Interviewer: The target is an aminoglycoside phosphotransferase from Clavicipitaceae, or possibly one domain of it: MSAVSAGASWHSRESPDMNAKMIHRQIHTILTLADFEYLSEVALLSRISQFGNLASGITCTVNSSSFTYRVNNLDFKIAFSDNVYWVARVPHVPMDLSQDREHATLMLSEIAAMRTLECHTPIPAPKVFDFDVSWTNPFGFPYILMEFKED

The starting design is a 66-residue minibinder: DDIEDVLLVKVVKQGFELFGDVDPELTNAIIDLAKEAGEIELLEELLDSLKGNEEIYERYKERVYN

The predicted pose of the binder on its target:
Amino acid sequence: MSAVSAGASWHSRESPDMNAKMIHRQIHTILTLADFEYLSEVALLSRISQFGNLASGITCTVNSSSFTYRVNNLDFKIAFSDNVYWVARVPHVPMDLSQDREHATLMLSEIAAMRTLECHTPIPAPKVFDFDVSWTNPFGFPYILMEFKED
Amino acid sequence: DDIEDVLLVKVVKQGFELFGDVDPELTNAIIDLAKEAGEIELLEELLDSLKGNEEIYERYKERVYN
């Protein structure tokens, strides 16, 4: 009798892979087409413009191989050379022109709502530092730059 | 200059840039918050970005200054 490993992960004979395949295609598209050098540059410039007293020579990197996916978005860690971290949140947005306005409007409303919650409730919300909800920005996709939270 | 008000004004600016319109109640609320904070330069930047539509510009110019 062979033993199955005690650490074996959950297995399914029918994979719910169709949604996973769509998510993997969106991830591949973003990783292939997005300009992560632009993203690191805009994060650095945004931080410099918003926060004084930064040491000279601070650099910023975004490792496109290091990301977390969620149901509605993809999060890329932004690392500054002084051990500060931000997140770039990139939505899983279909490239359907009929929905671009709705998705951009929703993102703008969510950004404003996160700001309002932060100011008026004890509910913790990550601070938003910058964003561009257009599909024509140099990154190539909508994005929100926000506080890195470990949870 | 409060980083928080800058972000909210940017929401309004990008909404007008992309769609030519932003919900008036949201726009008024953001203007009022920035006025209470004394962020006049920020509000003047917002107004400057609206100059492409005279009706909208005149509407919000009154709210910023009155």
């Amino acid at each position: 009798m062979s033993a199955v490993s005690a650490g074996a992960s959950w297995h399914s004979r029918e994979s719910p892979d169709m949604n996973a395949k769509m998510i993997h295609r969106q991830i591949h598209t973003i990783l292939t087409l997005a300009d992560f050098e632009y993203l690191s540059e805009v994060a650095l410039l945004s931080r410099i413009s918003q926060f004084g007293n930064l040491a000279s020579g601070i650099t910023c990197t975004v490792n496109s191989s290091s990301f977390t996916y969620r149901v509605n978005n993809l999060d890329f860690k932004i690392a500054f050379s002084d051990n500060v971290y931000w997140v770039a949140r990139v939505p899983h947005v279909p490239m359907d022109l009929s929905q671009d306005r709705e998705h951009a409007t929703l993102m703008l409303s969510e950004i404003a709502a996160m700001r309002t919650l932060e100011c008026h409730t004890p509910i913790p919300a990550p601070k938003v530092f910058d964003f561009d909800v257009s599909w024509t920005n140099p990154f190539g996709f909508p994005y929100i730059l926000m506080e890195f939270k470990e949870d | 200059d409060d980083i928080e008000d800058v972000l909210l004004v940017k929401v309004v600016k990008q909404g007008f840039e992309l769609f030519g319109d932003v919900d008036p109640e949201l726009t008024n609320a953001i203007i009022d918050l920035a006025k209470e904070a004394g962020e006049i330069e920020l509000l003047e930047e917002l107004l400057d970005s609206l100059k492409g539509n005279e009706e909208i510009y005149e509407r919000y110019k009154e709210r910023v200054y009155n």

Designer: All structures and binding changes here are computed, not measured, and come from a model that evaluates predicted interfaces.

Interviewer: What does E4R/L8V/K10Q do to the binder, in its opening loop and first helix?

Designer: It ranks far worse than the start, which stays as the reference, our best design so far. Originally, E4 forms a salt bridge with target R115, L8 rests against target A112 and R115, and K10 pairs with target D130 while hydrogen bonding to the backbone of target F131. The mutant cannot be placed reliably. Giving up both charge pairs and shortening the leucine could explain that, though no single mutation can be blamed.

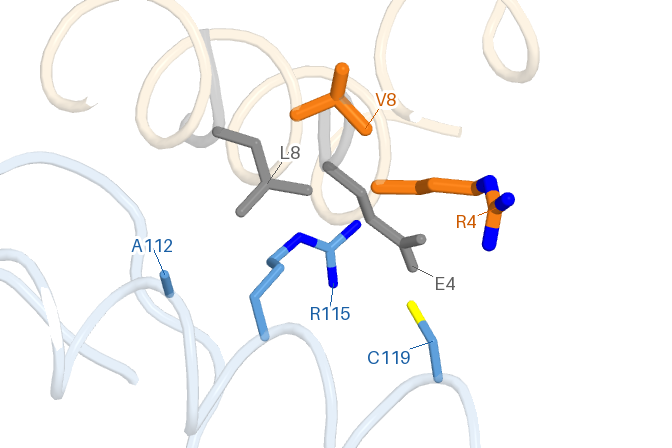
E4R and L8V near target A112, R115 and C119, with old side chains in gray, new ones in orange and target residues in blue. Dashes in these pictures mark polar contacts in a single prediction; a bond that most other predictions lack is treated as absent in the text.

Interviewer: What about E4P alone, in that loop?

Designer: Predicted affinity is essentially unchanged, so the reference stands. The salt bridge to target R115 disappears, and proline only grazes that arginine. Either the bridge contributes little, or proline's rigidity makes up for it.

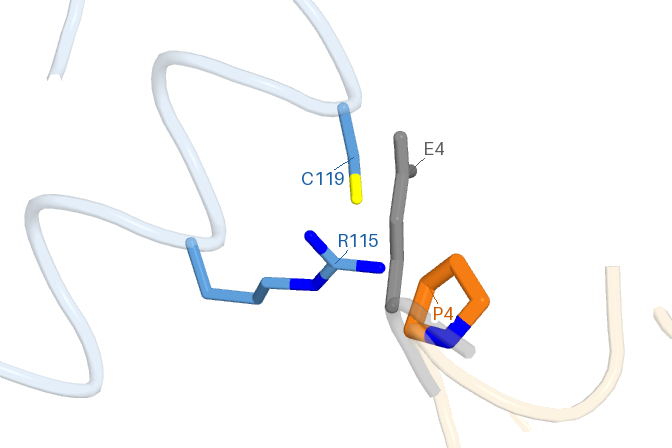
E4P beside target R115 and C119.

Interviewer: How does G15A, in the first helix, fare?

Designer: This design ranks better and becomes the reference. Glycine and alanine both make only glancing contact with target L108, so contacts don't explain the gain. Alanine favors a helix much more than glycine does, and it may steady the binding helix.

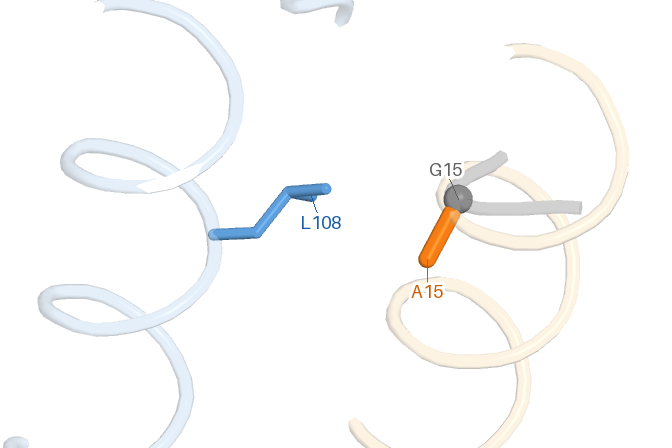
G15A beside target L108.

Interviewer: And E4L/L7F/L8E, where the loop leads into that helix?

Designer: Predicted affinity falls sharply, and the mutations are dropped. In the reference, L7 nestles among target I111, V128 and F131, while E4 and L8 both meet target R115. No trustworthy complex emerges for the mutant. Phenylalanine may crowd that hydrophobic patch, and glutamate may sit poorly against target A112, but their effects can't be separated.

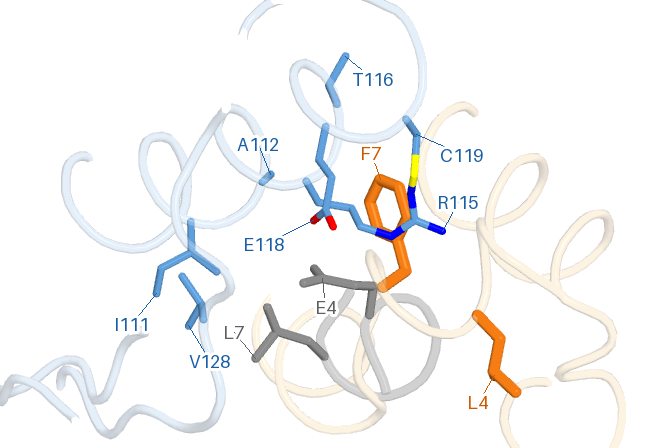
L7F and E4L with target I111, A112, R115, C119 and V128.

Interviewer: What happens with I3L/E4P/L33M, which also involves the second helix?

Designer: It ranks better, and all three mutations carry forward. Binder position 3 leaves target Q50 and F51 and just brushes target R115. P4 trades the salt bridge for a backbone hydrogen bond to that arginine. M33 settles against target H120, which leucine hardly reached, perhaps because methionine is longer and more flexible. E4P alone was neutral earlier, which hints that the other mutations or the combination matter.

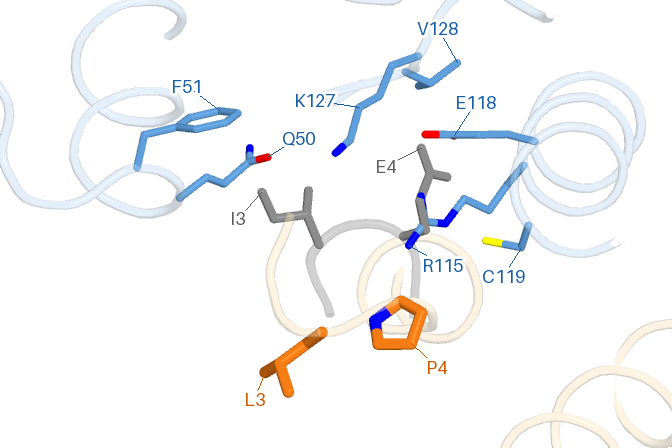
E4P and I3L with target Q50, F51, R115 and C119.

Interviewer: How about D1N/P4L/L18I, in the loop and first helix?

Designer: Predicted affinity falls, so we keep the reference. Binder position 1 shifts its faint contact from target Q50 to R115, and L4 leans on that arginine without proline's backbone hydrogen bond. I18 exchanges target S134 for V133 and gains a backbone hydrogen bond to target R101. Elsewhere, binder F19 picks up target T105, but M33 loses target H120. The new contacts apparently don't repay the losses.

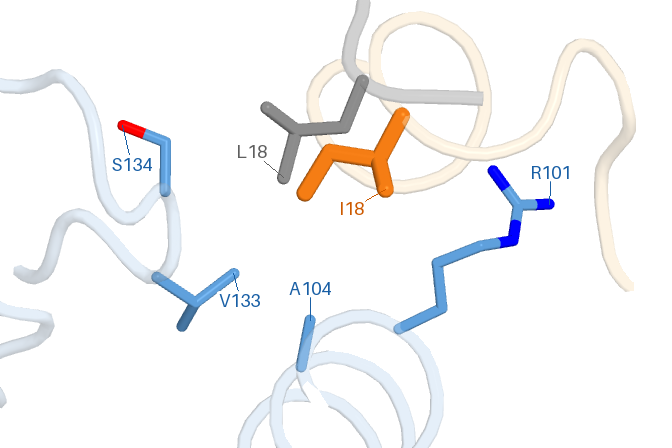
L18I among target R101, A104, V133 and S134.

Interviewer: And L18E by itself?

Designer: That ranks worse, and leucine stays. Glutamate still lies against target S134, but farther along the helix, binder L7 loses its contact with target I111. A charge at position 18 may be costly to shield from water, or may nudge the helix out of register.

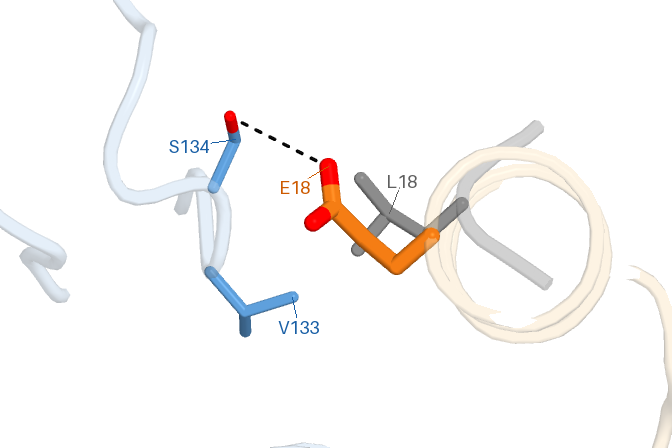
L18E next to target V133 and S134.

Interviewer: What comes of Q14M/L26D/M33H, across both helices?

Designer: The design ranks far worse and is set aside. In the reference, Q14 hydrogen bonds to target D132 and the backbone of V133, L26 covers target A112, and M33 meets target H120. The mutant's placement is uncertain. Methionine cannot reproduce glutamine's hydrogen bonds, and aspartate brings a charge to a nonpolar contact, so either could contribute, as could the histidine.

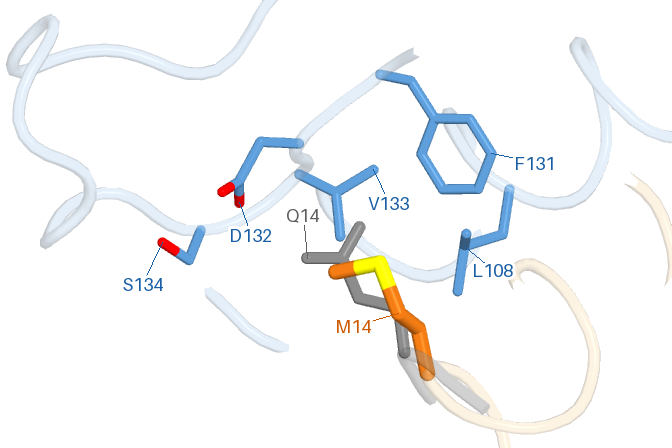
Q14M with target L108, F131, D132, V133 and S134.

Interviewer: Where does L3H/A15E/L26Q land, with mutations in the loop and both helices?

Designer: Predicted affinity rises, making this the new reference. E15 now lies against target L108, which alanine only skimmed, plausibly using the nonpolar stem of its side chain. H3 remains in slight contact with target R115. Q26 loosens the contact with target A112 and brushes S109, and binder L7 loses target I111. The added reach at position 15 is a tempting explanation, but this design doesn't isolate it.

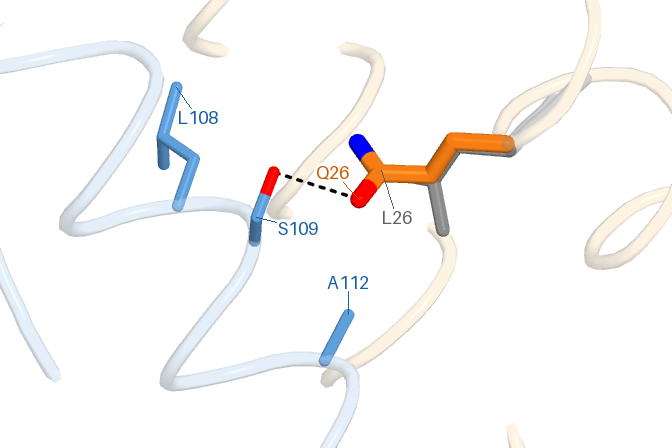
L26Q near target L108, S109 and A112.

Interviewer: What does F19L do, at the far end of the first helix?

Designer: It ranks worse, so phenylalanine is retained. F19 spans target R101 and A104. Leucine keeps the arginine contact and adds a backbone hydrogen bond to it, but no longer reaches the alanine. Although binder L18 gains target V133, the broad aromatic ring seems to cover this stretch of target helix better.

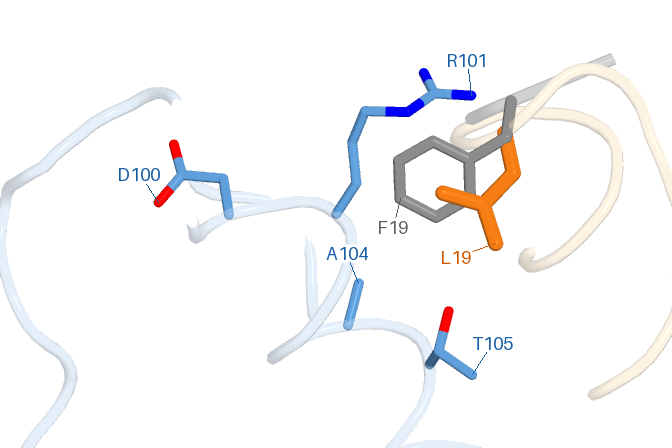
F19L with target D100, R101, A104 and T105.

Interviewer: And L8G, earlier in the same helix?

Designer: The ranking hardly moves, and the reference keeps L8. Glycine gives up target A112 and retains only a trace of contact with R115. Meanwhile, binder H3 settles against target Q50, hydrogen bonding to it and to the backbone of target V128. Those new interactions may offset the missing leucine.

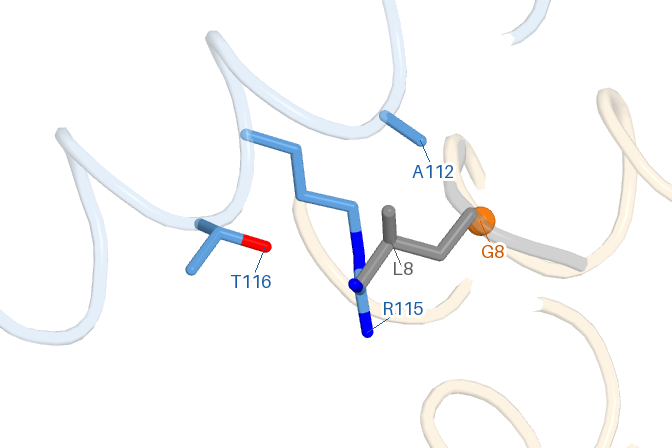
L8G beside target A112, R115 and T116.

Interviewer: What if the mutations are H3L/L8G/F19L?

Designer: There is a large fall in predicted affinity, and none is kept. With no dependable structure, I can only infer why. The design removes the leucine that meets target A112 and R115 and the ring that spans target R101 and A104. L3 also lacks the side-chain hydrogen bonding that may have let histidine compensate for L8G.

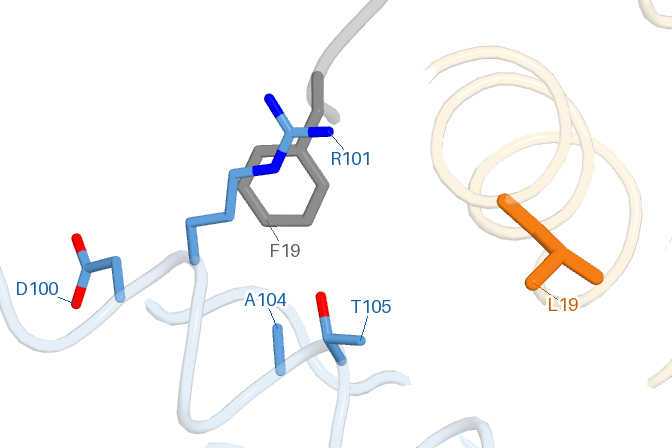
The F19L mutation of this design, near target D100, R101, A104 and T105.

Interviewer: How does D21T do, in the loop after the first helix?

Designer: It ranks about level with the reference and isn't adopted. Both aspartate and threonine sit at the fringe of target R101. An acid near an arginine might look valuable, but such a marginal contact appears to add little.

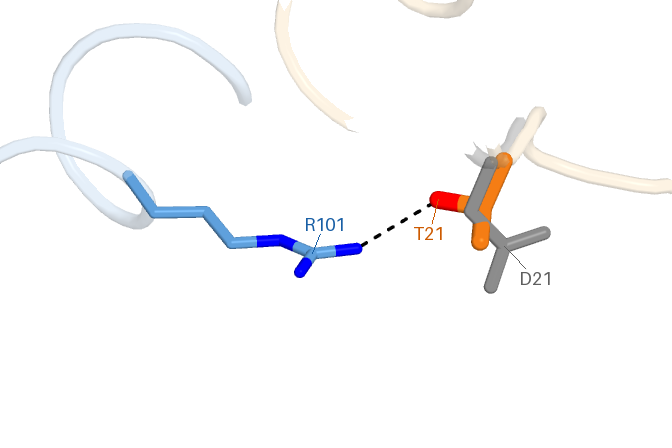
D21T beside target R101.

Interviewer: What about D5Y/E15A/F19L, all in the first helix?

Designer: Predicted affinity holds roughly steady, leaving the reference in place. Y5 just reaches target H120, whereas aspartate had no stable contact. A15 draws back from target L108, and L19 again loses target A104 while making a backbone hydrogen bond to R101. Binder L7 and L18 gain target F129 and V133, respectively. Since F19L alone ranks worse, one or both of its companions seem to compensate.

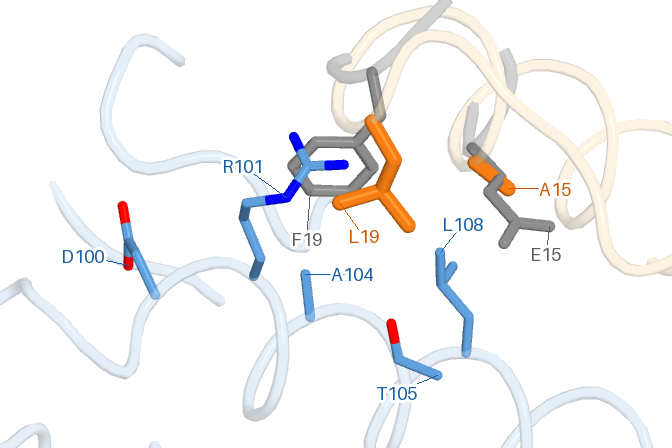
F19L and E15A with target R101, A104, T105 and L108.

Interviewer: And H3L/L8G/E15A?

Designer: This one ranks far worse and is discarded. The model finds no convincing arrangement once the side chains that lay on target A112, R115 and L108 are trimmed. L8G is tolerated alone, yet both designs pairing it with H3L drop steeply. That fits the idea of histidine as a backup anchor, although each design carries a third mutation.

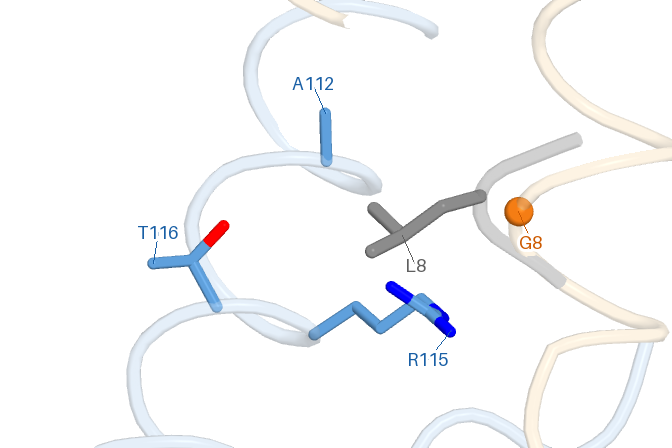
The L8G mutation of this design, near target A112, R115 and T116.

Interviewer: Returning to binder position 18, what does L18F give?

Designer: Predicted affinity falls a long way, so L18 remains. Leucine fits against target S134, whereas the phenylalanine design has no clear binding position. The rigid ring may be too bulky here. With glutamate also ranking worse, the site seems to prefer a medium-sized nonpolar side chain.

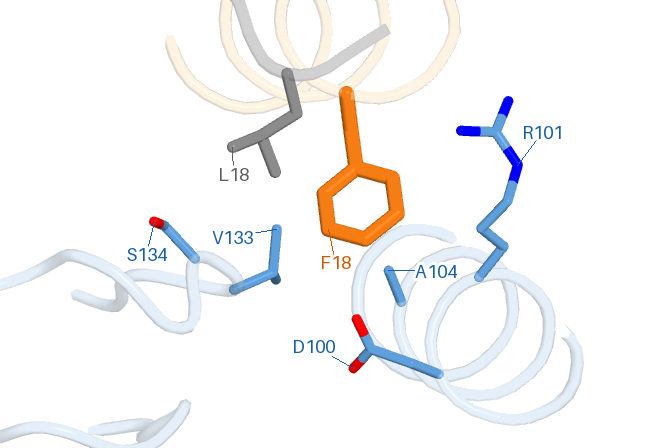
L18F among target R101, A104, V133 and S134.

Interviewer: How does L8N/Q14L/E15F compare, along the first helix?

Designer: It ranks much worse, and the reference is unchanged. The new contacts can't be read with confidence. Asparagine makes the residue facing target A112 polar, leucine cannot supply Q14's hydrogen bonds to target D132 and V133, and phenylalanine adds bulk by target L108. Both designs that replace Q14 fare badly, but neither changes it alone.

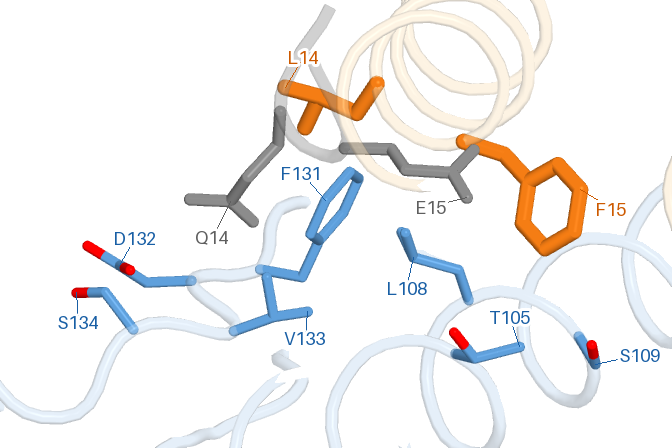
Q14L and E15F with target L108, F131, D132 and V133.

Interviewer: What about E15P on its own?

Designer: Predicted affinity falls steeply, and E15 is kept. Glutamate rests on target L108, while the proline design yields no reliable complex. Losing that contact is unlikely to be the whole reason, since glycine and alanine are accommodated with very little of it. Proline lacks the backbone hydrogen that a helix needs, so it probably distorts the binding helix.

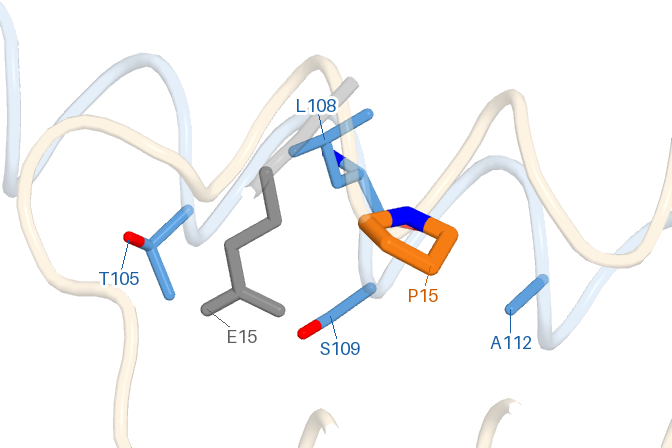
E15P near target T105, L108, S109 and A112.

Interviewer: And V11Q, in the middle of that helix?

Designer: The design ranks far worse, so valine stays. V11 sits in a hydrophobic cluster of target L108, I111, A112 and F131, and the mutant can't be positioned with any certainty. Glutamine is longer and polar, and would probably find neither room nor hydrogen-bond partners there.

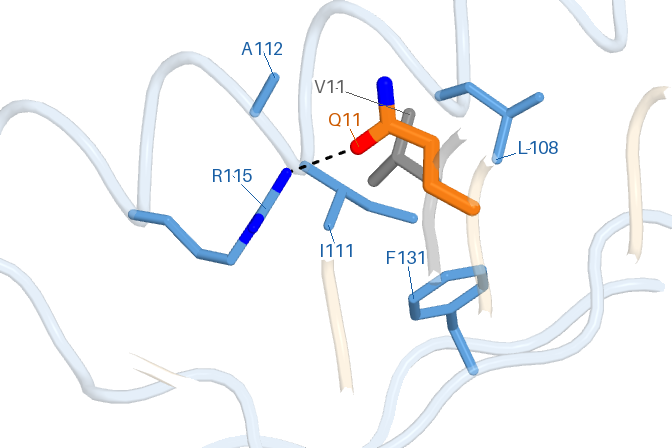
V11Q among target L108, I111, A112, R115 and F131.

Interviewer: Which design is best overall?

Designer: The one carrying I3H/E4P/G15E/L26Q/L33M relative to the start. It ranks far better than the starting design, and its interface is predicted with confidence: DDHPDVLLVKVVKQEFELFGDVDPEQTNAIIDMAKEAGEIELLEELLDSLKGNEEIYERYKERVYN

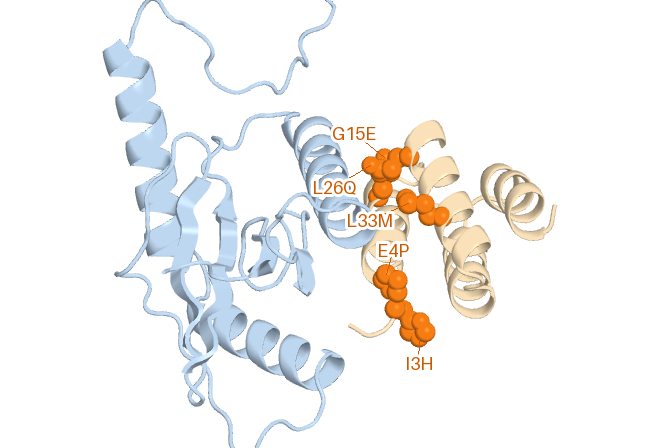
The whole final complex, with the target in pale blue, the binder in pale orange and side chains that differ from the start as orange spheres.

Interviewer: So what does this target want from a binder?

Designer: The predictions favor an unbroken first helix with a well-fitted nonpolar face. That means a compact valine at 11 for the cluster around target I111 and F131, leucines at 7 and 8 toward target V128, A112 and R115, leucine at 18 by target S134, and an aromatic ring at 19 over target R101 and A104. Alongside, K10 and Q14 supply a salt bridge and hydrogen bonds to the target's D130 to V133 stretch, though neither is tested alone.

At binder position 15, alanine ranks above glycine, and the best design has glutamate reaching target L108. That design also pairs D1 and P4 with target R115 and M33 with target H120, with their individual worth unresolved. The acids originally at binder positions 4 and 21 appear dispensable. The predictions argue against proline at 15, a long polar residue at 11, an acid or a large ring at 18, and stripping several supporting contacts at once, even when one can be spared alone.